The starting design is a nanobody directed at the ribonuclease P protein component from Eubacteriales. Every structure described here is modelled, and every effect on binding comes from calculation rather than experiment. Residues are numbered sequentially along each chain, without an antibody numbering scheme.

Target sequence: MKFRAIRENHLYQKAYAKGKRAVMPSVAVYLLPDYAAKRLAKAHPAKQTVNRIGLTVSKKLGGAVVRSRTRRILREGLRTLMKERPMKTGFLIVIAARAAALPKKSTEIRRELEVAFEKLGMFK

Starting nanobody sequence: QVQLQESGGGLVQPGGSLRLSCAASGRLSGNIQVSWFRQAPGKEREFVATANWYTGEAFYADSVQGRFTVSRDNAKNTVYLQMNSLKPEDTAVYYCAIEIFRPGRGIEAYWGQGTQVTVSS

Computed backbone of the complex, before any changes:
């Protein structure tokens, strides 16, 4: 499944403020329709729409090594989930690490993301 | 700024109970989640429980499900962890954490200093 990174800070802030939220023990997932993607799909129906995804780990959770490891387990959990379960496209998705993520493995994160995306209605 | 202090740890026999407290000082406002962690000697810190401050909706690690319960007292800005049917493998330093979900800014986390729980004959 193809996706792009969220590159603009204001889109993170918009997702935090206006997105639907699913809160799991280790992650919070924010979901917001990506209106730029919807306009592109209408203008160019043959092009495949994608999701834009942001992974965040607050500085308050730990130092650089801790945050880097946490980002990696979020990324790996998401990657393996998307490989096995097709998802809807055209959304902004922000995945924010919670404190409980720090001791977790990517397989545990994948299971939580699966529940979160089920609650958000994101599987095809 | 939020500061957290755990208390209520101690030595207890297998099968016994303890209640840990986590007192928060400072301003608590917004969407709040509270969590408990523990760290045994030579092991990495592990998740124990998390709960929504307002609704009480809680999740527990499999190893403590059914034995541990999170609760709170809003008037005292205090979170509790009731630990029943304690086992030697529950021996650890227990930490509380508070996470504040802020519109437009994401998650801000605060940690306590820890309290020792020892389960031994």
């Amino acid at each position: 499944m193809k996706f792009r990174a969220i590159r603009e800070n204001h889109l993170y802030q918009k997702a935090y403020a206006k997105g639907k939220r699913a809160v799991m023990p280790s992650v919070a997932v924010y979901l917001l329709p990506d209106y730029a993607a919807k306009r592109l799909a209408k203008a160019h129906p043959a092009k495949q729409t994608v999701n834009r995804i942001g992974l965040t780990v607050s500085k308050k959770l730990g130092g650089a090594v801790v945050r880097s490891r946490t980002r990696r387990i979020l990324r790996e959990g998401l990657r393996t989930l998307m490989k096995e379960r097709p998802m809807k496209t055209g959304f902004l998705i922000v995945i924010a690490a919670r404190a409980a993520a720090l001791p977790k493995k990517s397989t545990e994160i994948r299971r939580e993301l699966e529940v979160a995306f089920e609650k958000l209605g994101m599987f095809k | 700024q939020v500061q957290l202090q755990e208390s209520g740890g101690g030595l207890v026999q297998p099968g016994g109970s303890l209640r840990l407290s986590c007192a928060a000082s400072g301003r608590l406002s917004g969407n709040i989640q509270v969590s408990w962690f523990r760290q045994a000697p030579g092991k990495e810190r592990e998740f124990v429980a998390t709960a929504n401050w307002y609704t009480g909706e809680a999740f527990y690690a499999d190893s403590v499900q059914g034995r541990f319960t999170v609760s709170r007292d809003n008037a005292k800005n205090t979170v509790y962890l009731q630990m029943n049917s304690l086992k030697p493998e529950d021996t650890a330093v227990y930490y509380c954490a508070i996470e504040i979900f802020r519109p437009g800014r994401g998650i801000e986390a605060y940690w306590g200093q820890g309290t020792q729980v020892t389960v031994s004959s």

The nanobody sits across several strands of the target and the loop containing target R98. This arginine forms a salt bridge with binder E99 in CDR3, and hydrogen bonds with Q33 in CDR1 and T50 in CDR2. E99 also hydrogen bonds to the backbone of target A99. Nonpolar contacts surround this polar centre. Binder F101 lies against target V23, A28 and R98, binder I107 against target A96, and binder T50 and F59 against target P25. The framework aromatics F37, F47 and W111 together cover target A99 and A100.

Each variant is built on the best design up to that point, called the current lead, and compared with it. All mutations are in the binder.

## Variant 1: N31L, T50R and G104P

Assuming the binder acquires N31L, T50R and G104P, the complex is predicted to be much less stable. N31 in CDR1 and G104 in CDR3 only graze the target, whereas T50 packs against target P25 and hydrogen bonds to R98. An arginine at position 50 would bring bulk and a like charge close to R98, which is a plausible cause. However, the variant has no reliable pose, and the three mutations cannot be separated. The starting design remains the lead.

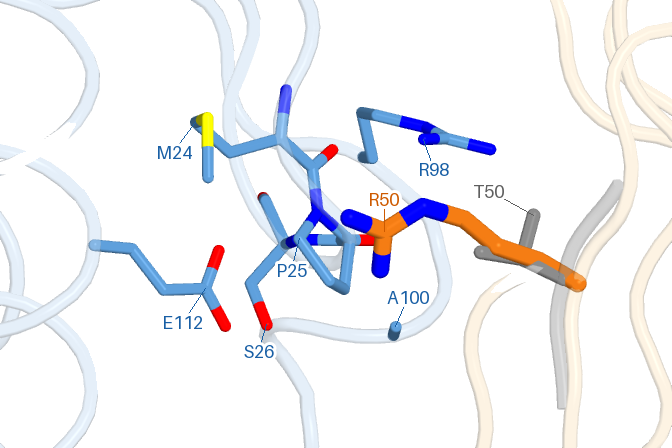
T50R, with the variant laid onto the earlier pose near target P25, R98 and A100, showing the old side chain in gray, the new one in orange and target residues in blue. Here and below, any dashes link polar atoms that lie close in one sampled model; a bond that most other predictions lack is treated as absent in the text.

## Variant 2: V34P, Y54R and A109V

Here the call for V34P, Y54R and A109V is that predicted binding is sharply up. Neither position 34 in CDR1 nor position 54 in CDR2 makes steady contact, before or after. In CDR3, A109 scarcely reaches target K60 and L61, while valine packs against both, as suits a leucine and the hydrocarbon stem of a lysine.

The pose also shifts. Binder Q33 gains a hydrogen bond to the backbone of target P25, and F37 and F47 reach target L102 and A99 respectively. F37 leaves A100, and T50 loses P25 and R98. The added packing may contribute, but no single mutation can be credited. All three are carried forward.

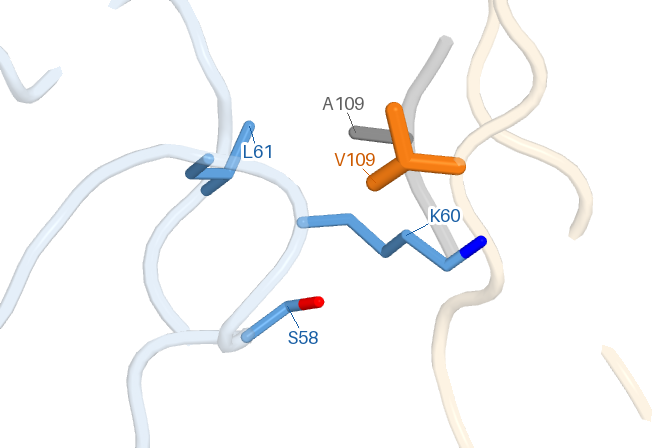
A109V beside target S58, K60 and L61.

## Variant 3: Q33I

Under Q33I, the computed affinity moves downward. The lead's glutamine hydrogen bonds to the backbone of target P25 and packs on P25 and R98. Isoleucine, with no polar side-chain group, rests on target V23 instead. The pose shifts, restoring the bond from binder T50 to R98 but rearranging the framework contacts and bringing binder R54 near the like-charged target R21. The new nonpolar contact apparently does not compensate, and Q33 is retained.

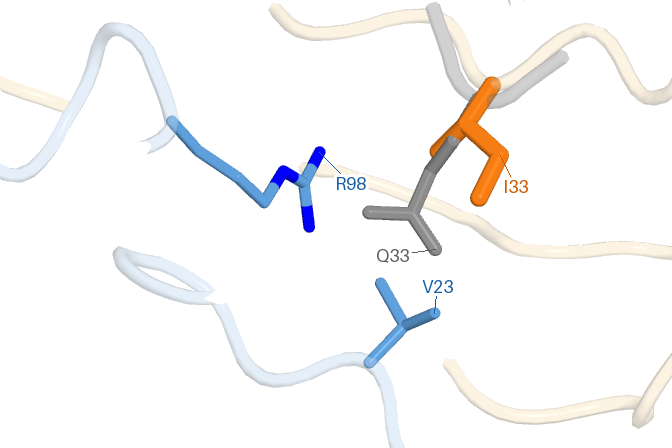
Q33I near target V23 and R98, with the old binder laid onto the new pose.

## Variant 4: Q33E

With Q33E, the complex is expected to be less stable. Glutamate forms a salt bridge with target R98 but gives up the packing and the hydrogen bond to the P25 backbone. Although similar to glutamine in shape, it cannot donate a hydrogen bond from its side chain, and R98 already has an acidic partner in binder E99. In this pose the backbone bond seems worth more than an extra charge pair. The lead is unchanged.

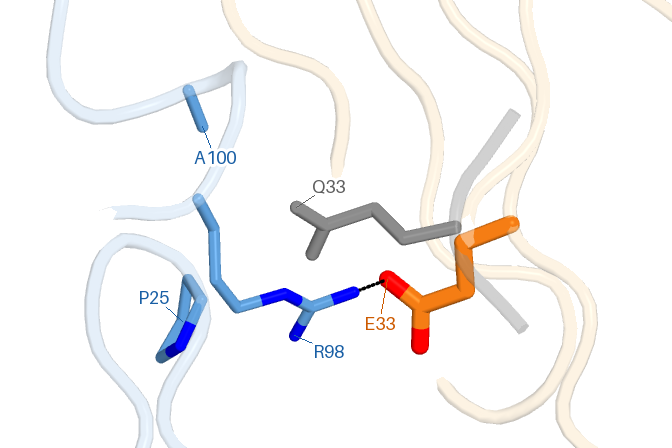
Q33E among target P25, R98 and A100.

## Variant 5: I107W

For I107W, the prediction is that binding is far down. Isoleucine in CDR3 packs on target A96. Tryptophan instead spreads over target V23, A28 and R98 and hydrogen bonds to Y30, while binder F101 loses V23 and A28 and meets Y30. The large ring therefore seems to take over a surface that its neighbour already covers, so its new contacts need not be a net gain. I107 stays.

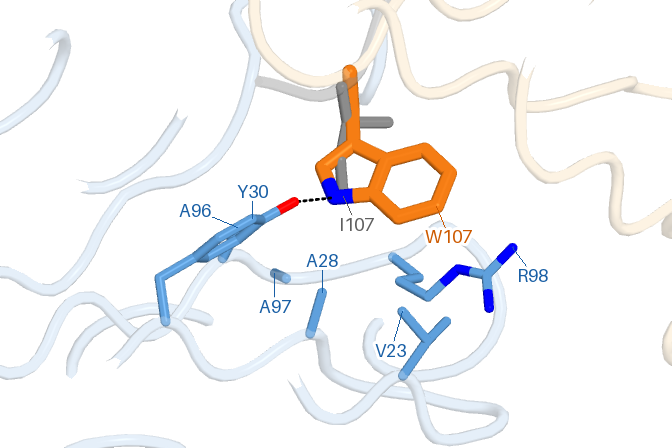
I107W with target V23, A28, Y30, A96 and R98.

## Variant 6: G106P

Under G106P, the modelled affinity falls. Glycine in CDR3 lies only lightly against target Y16 and Y30, and proline packs on Y16. That added contact does not explain a loss. One possibility is that the loop needs the small size or backbone freedom of glycine, both of which proline removes. The mutation is dropped.

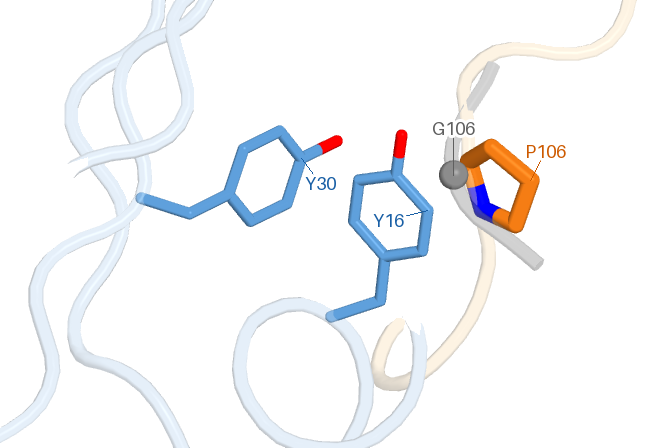
G106P next to target Y16 and Y30.

## Variant 7: V109P

Once the binder carries V109P, the complex is predicted to be more stable. Proline packs on target K60 and L61, as valine does, but the pose shifts. Binder N31 and S35 gain hydrogen bonds to target R21 and R98 respectively, and Q33 meets target V23. Q33 loses its bond to the P25 backbone, while F37 leaves target L102 and F47 leaves A99. The ring may hold this end of CDR3 in a favorable shape while preserving the nonpolar contact. This variant becomes the current lead.

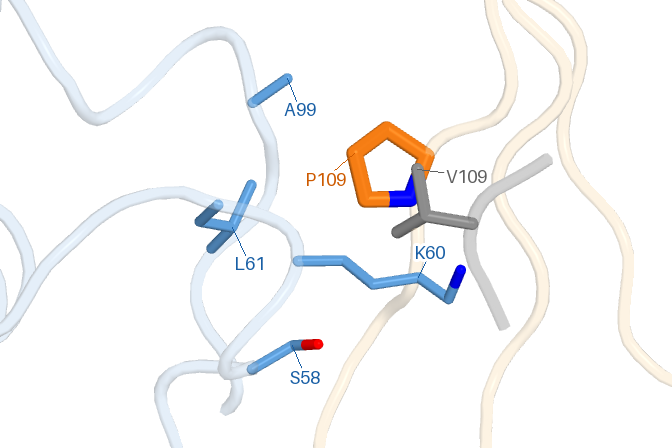
V109P beside target S58, K60, L61 and A99.

## Variant 8: Q33E on the P109 background

This time the call for Q33E is that predicted binding is flat. Glutamate keeps the glutamine's packing on target V23 and R98 and adds a salt bridge to R21, while binder I107 picks up target A97. Unlike in variant 4, there is no bond to the P25 backbone to lose, which may explain why the same mutation is now tolerated. The salt bridge brings no evident benefit, and the lead keeps Q33.

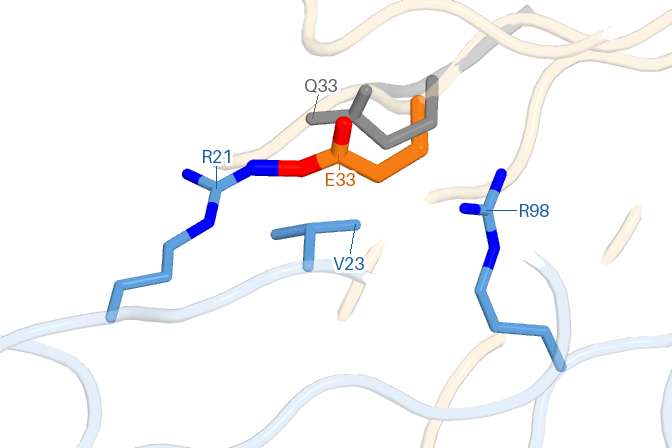
Q33E among target R21, V23 and R98.

## Variant 9: R102V

Under R102V, the computed affinity hardly moves. Both side chains at this CDR3 position merely brush target Y16, and the only contact gained is between binder I107 and target A97. Since losing both length and charge makes so little difference, this side chain probably contributes little to the interface. The mutation is not adopted.

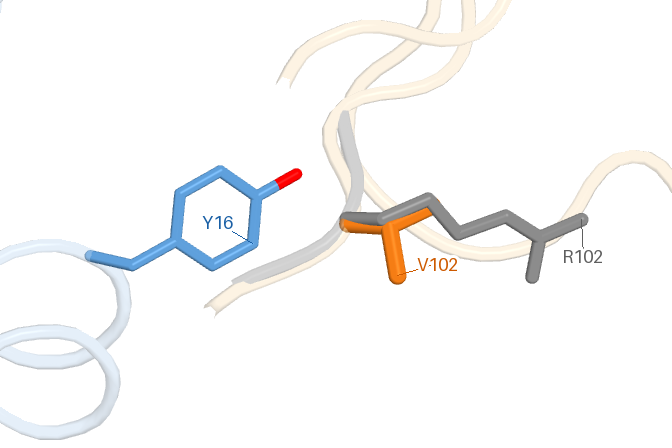
R102V near target Y16.

## Variant 10: G106K

Assuming the binder takes on G106K, the modelled complex is less stable. Glycine sits close to target Y16, T56 and S58 with little contact. Lysine packs on Y16, but the nanobody adopts a different pose. A flexible side chain thus fails to help, as the rigid proline did, suggesting limited room or a backbone shape that favors glycine. G106 is kept.

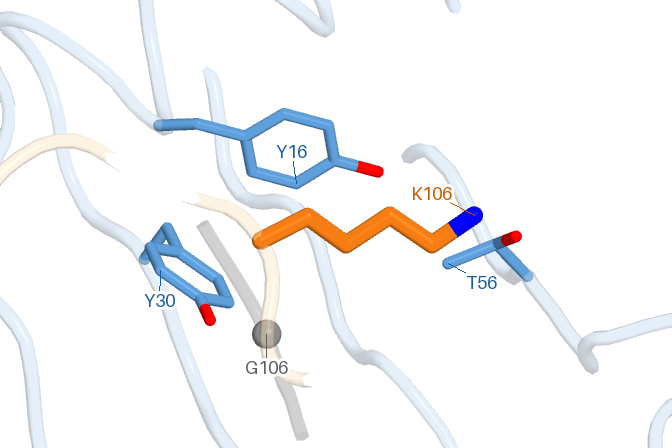
G106K near target Y16, Y30 and T56, with the old binder laid onto the new pose.

## Variant 11: R54Q, E57Y and E99A

For R54Q, E57Y and E99A together, predicted binding is steeply down. R54Q removes a positive charge near target R21, which in principle relieves repulsion. E57Y, however, removes the acid in CDR2 that pairs with target K119. E99A removes the group that bridges to target R98 and hydrogen bonds to the A99 backbone. No dependable pose emerges. The lost acids are likely causes, though their shares are unknown, and the lead stands.

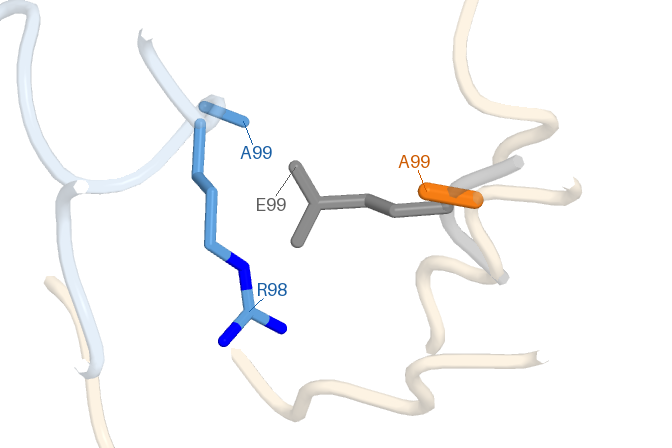
E99A by target R98 and A99, with the variant laid onto the earlier pose.

## Variant 12: I107L

Under I107L, the expected affinity stays about level. Leucine keeps the contact with target A96 but not with R98. Binder Q33 also loses its packing on R98, and binder P103 its packing on target Y16. Set beside the tryptophan result, this suggests that the site accepts a medium aliphatic side chain with either branching pattern. The lead retains isoleucine.

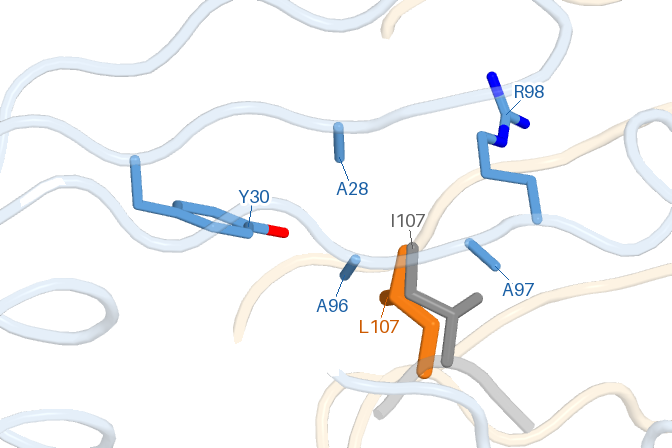
I107L with target A28, Y30, A96, A97 and R98.

## Variant 13: E99D

If the binder acquires E99D, the complex is predicted to be less stable. Aspartate preserves the salt bridge with target R98, but loses the packing on it and the hydrogen bond to the backbone of target A99. The pose shifts: binder N31 and Q33 move from target R21 and V23 to R98 and P25 respectively, and binder S35 loses its bond to R98. Charge alone appears insufficient, as the extra methylene of glutamate probably lets it reach both partners. E99 is retained.

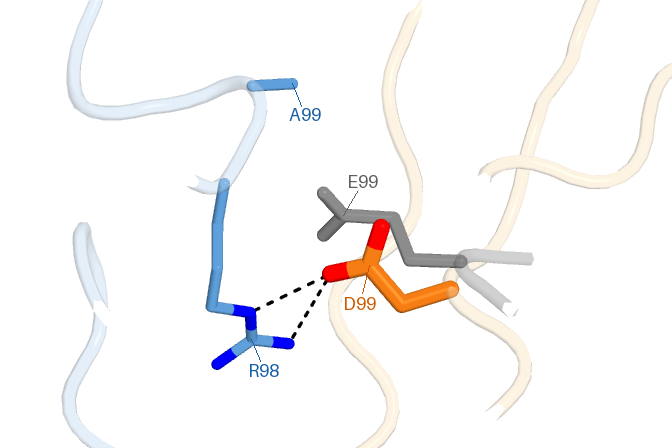
E99D beside target R98 and A99.

## Variant 14: F101M

The call for F101M is that computed binding is up. In the current lead, this CDR3 phenylalanine packs on target V23, A28 and Y30. Methionine keeps Y30 and reaches Y16 in place of the other two. The backbone of binder Q33 gains a hydrogen bond to target R98, although Q33 and I107 stop packing on that arginine and N31 loses its bond to R21. A flexible, sulfur-containing chain is well suited to aromatic neighbours and may fit these tyrosines better than a rigid ring. M101 is carried forward.

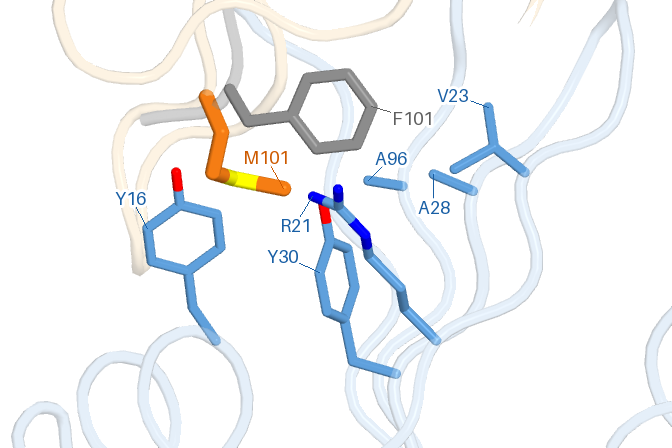
F101M among target Y16, V23, A28 and Y30.

## Variant 15: I32P, E99F and P109L

Under I32P, E99F and P109L, the predicted affinity drops a long way. I32 in CDR1 has only glancing contacts, while P109 packs on target K60, L61 and A99. Phenylalanine at position 99 can supply neither the salt bridge to target R98 nor the side-chain bond to the A99 backbone. As in variant 11, replacing E99 coincides with the absence of a credible pose, but the accompanying mutations again prevent a firm attribution. None is kept.

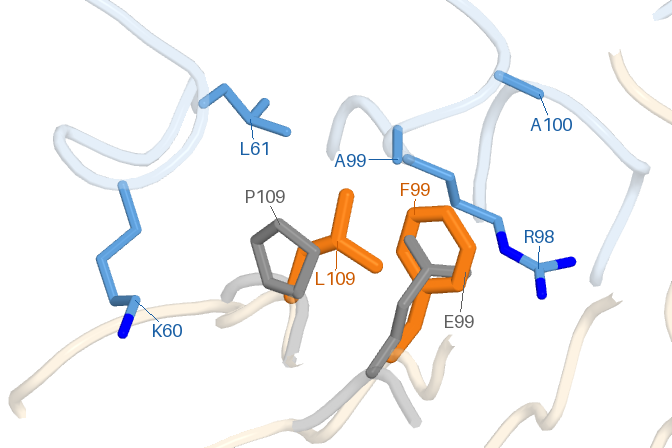
E99F and P109L near target K60, L61, R98 and A99, with the variant laid onto the earlier pose.

## Variant 16: G106F

Given G106F, the complex is expected to be far less stable. Glycine just skims target T56 and S58, whereas phenylalanine packs on Y16 with the nanobody in a different pose. Proline, lysine and phenylalanine all reach Y16 and all fare worse despite their differing chemistry. This supports the inference that the loop depends on the smallness or flexibility of glycine, which remains in the lead.

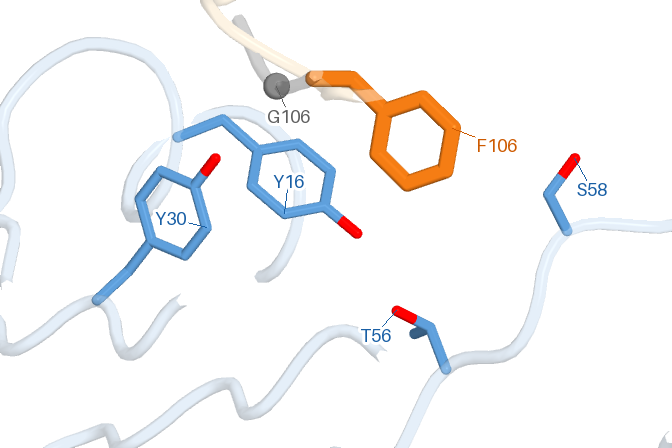
G106F near target Y16, Y30, T56 and S58, with the old binder laid onto the new pose.

## Variant 17: Q33I, M101F and P109F

With Q33I, M101F and P109F, modelled binding is heavily down. The pose changes, and position 33 exchanges its V23 contact and backbone hydrogen bond to target R98 for packing on R98. F101 leaves target Y16 and Y30 for R21, V23, A28 and R98. F109 keeps target K60 and L61, trades A99 for S58, and bonds to K60 through its backbone. Q33I was unfavorable earlier and M101F undoes a gain, so the loss cannot be assigned to P109F alone. The lead is unchanged.

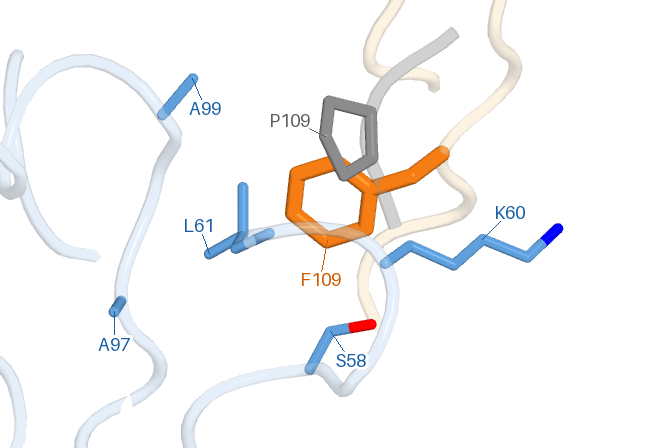
P109F beside target S58, K60, L61 and A99.

## The resulting design

The best design overall is variant 14, which differs from the start by V34P, Y54R, A109P and F101M. Its interface is modelled with confidence, and its predicted binding is far better than that of the starting design.

Final nanobody sequence: QVQLQESGGGLVQPGGSLRLSCAASGRLSGNIQPSWFRQAPGKEREFVATANWRTGEAFYADSVQGRFTVSRDNAKNTVYLQMNSLKPEDTAVYYCAIEIMRPGRGIEPYWGQGTQVTVSS

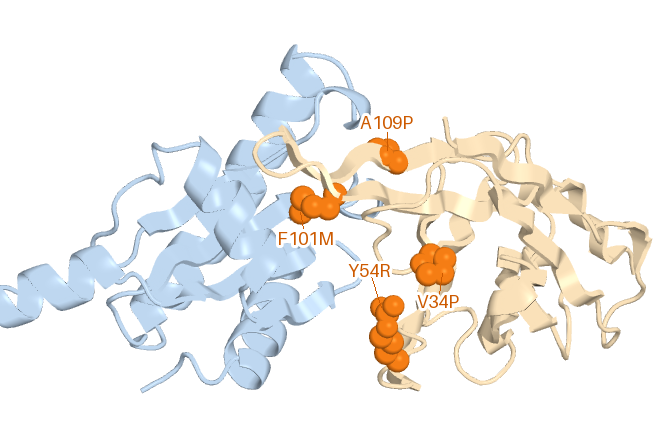
The whole final complex, with the target in pale blue, the binder in pale orange and side chains that differ from the start as orange spheres.

The predictions favor a binder organised around target R98. Glutamate at binder position 99 has the charge to pair with it and the length to reach the backbone of target A99, supported by hydrogen bonds from S35, T50 and the backbone of Q33. At position 33, no replacement tried improves on glutamine. Binder F37, F47, F59 and W111 cover target M24, P25, A99 and A100, and binder E57 pairs with target K119, although none of these is tested alone.

Within CDR3, the models prefer methionine at 101 against target Y16 and Y30, glycine at 106, isoleucine or leucine at 107 against target A96, and proline at 109 against target K60 and L61. Position 102 appears tolerant. They argue against shortening or removing the acid at 99, adding a side chain at 106, and placing a bulky aromatic at 107. On this target, an extra contact or salt bridge is not in itself a predicted gain, particularly when it displaces an existing interaction.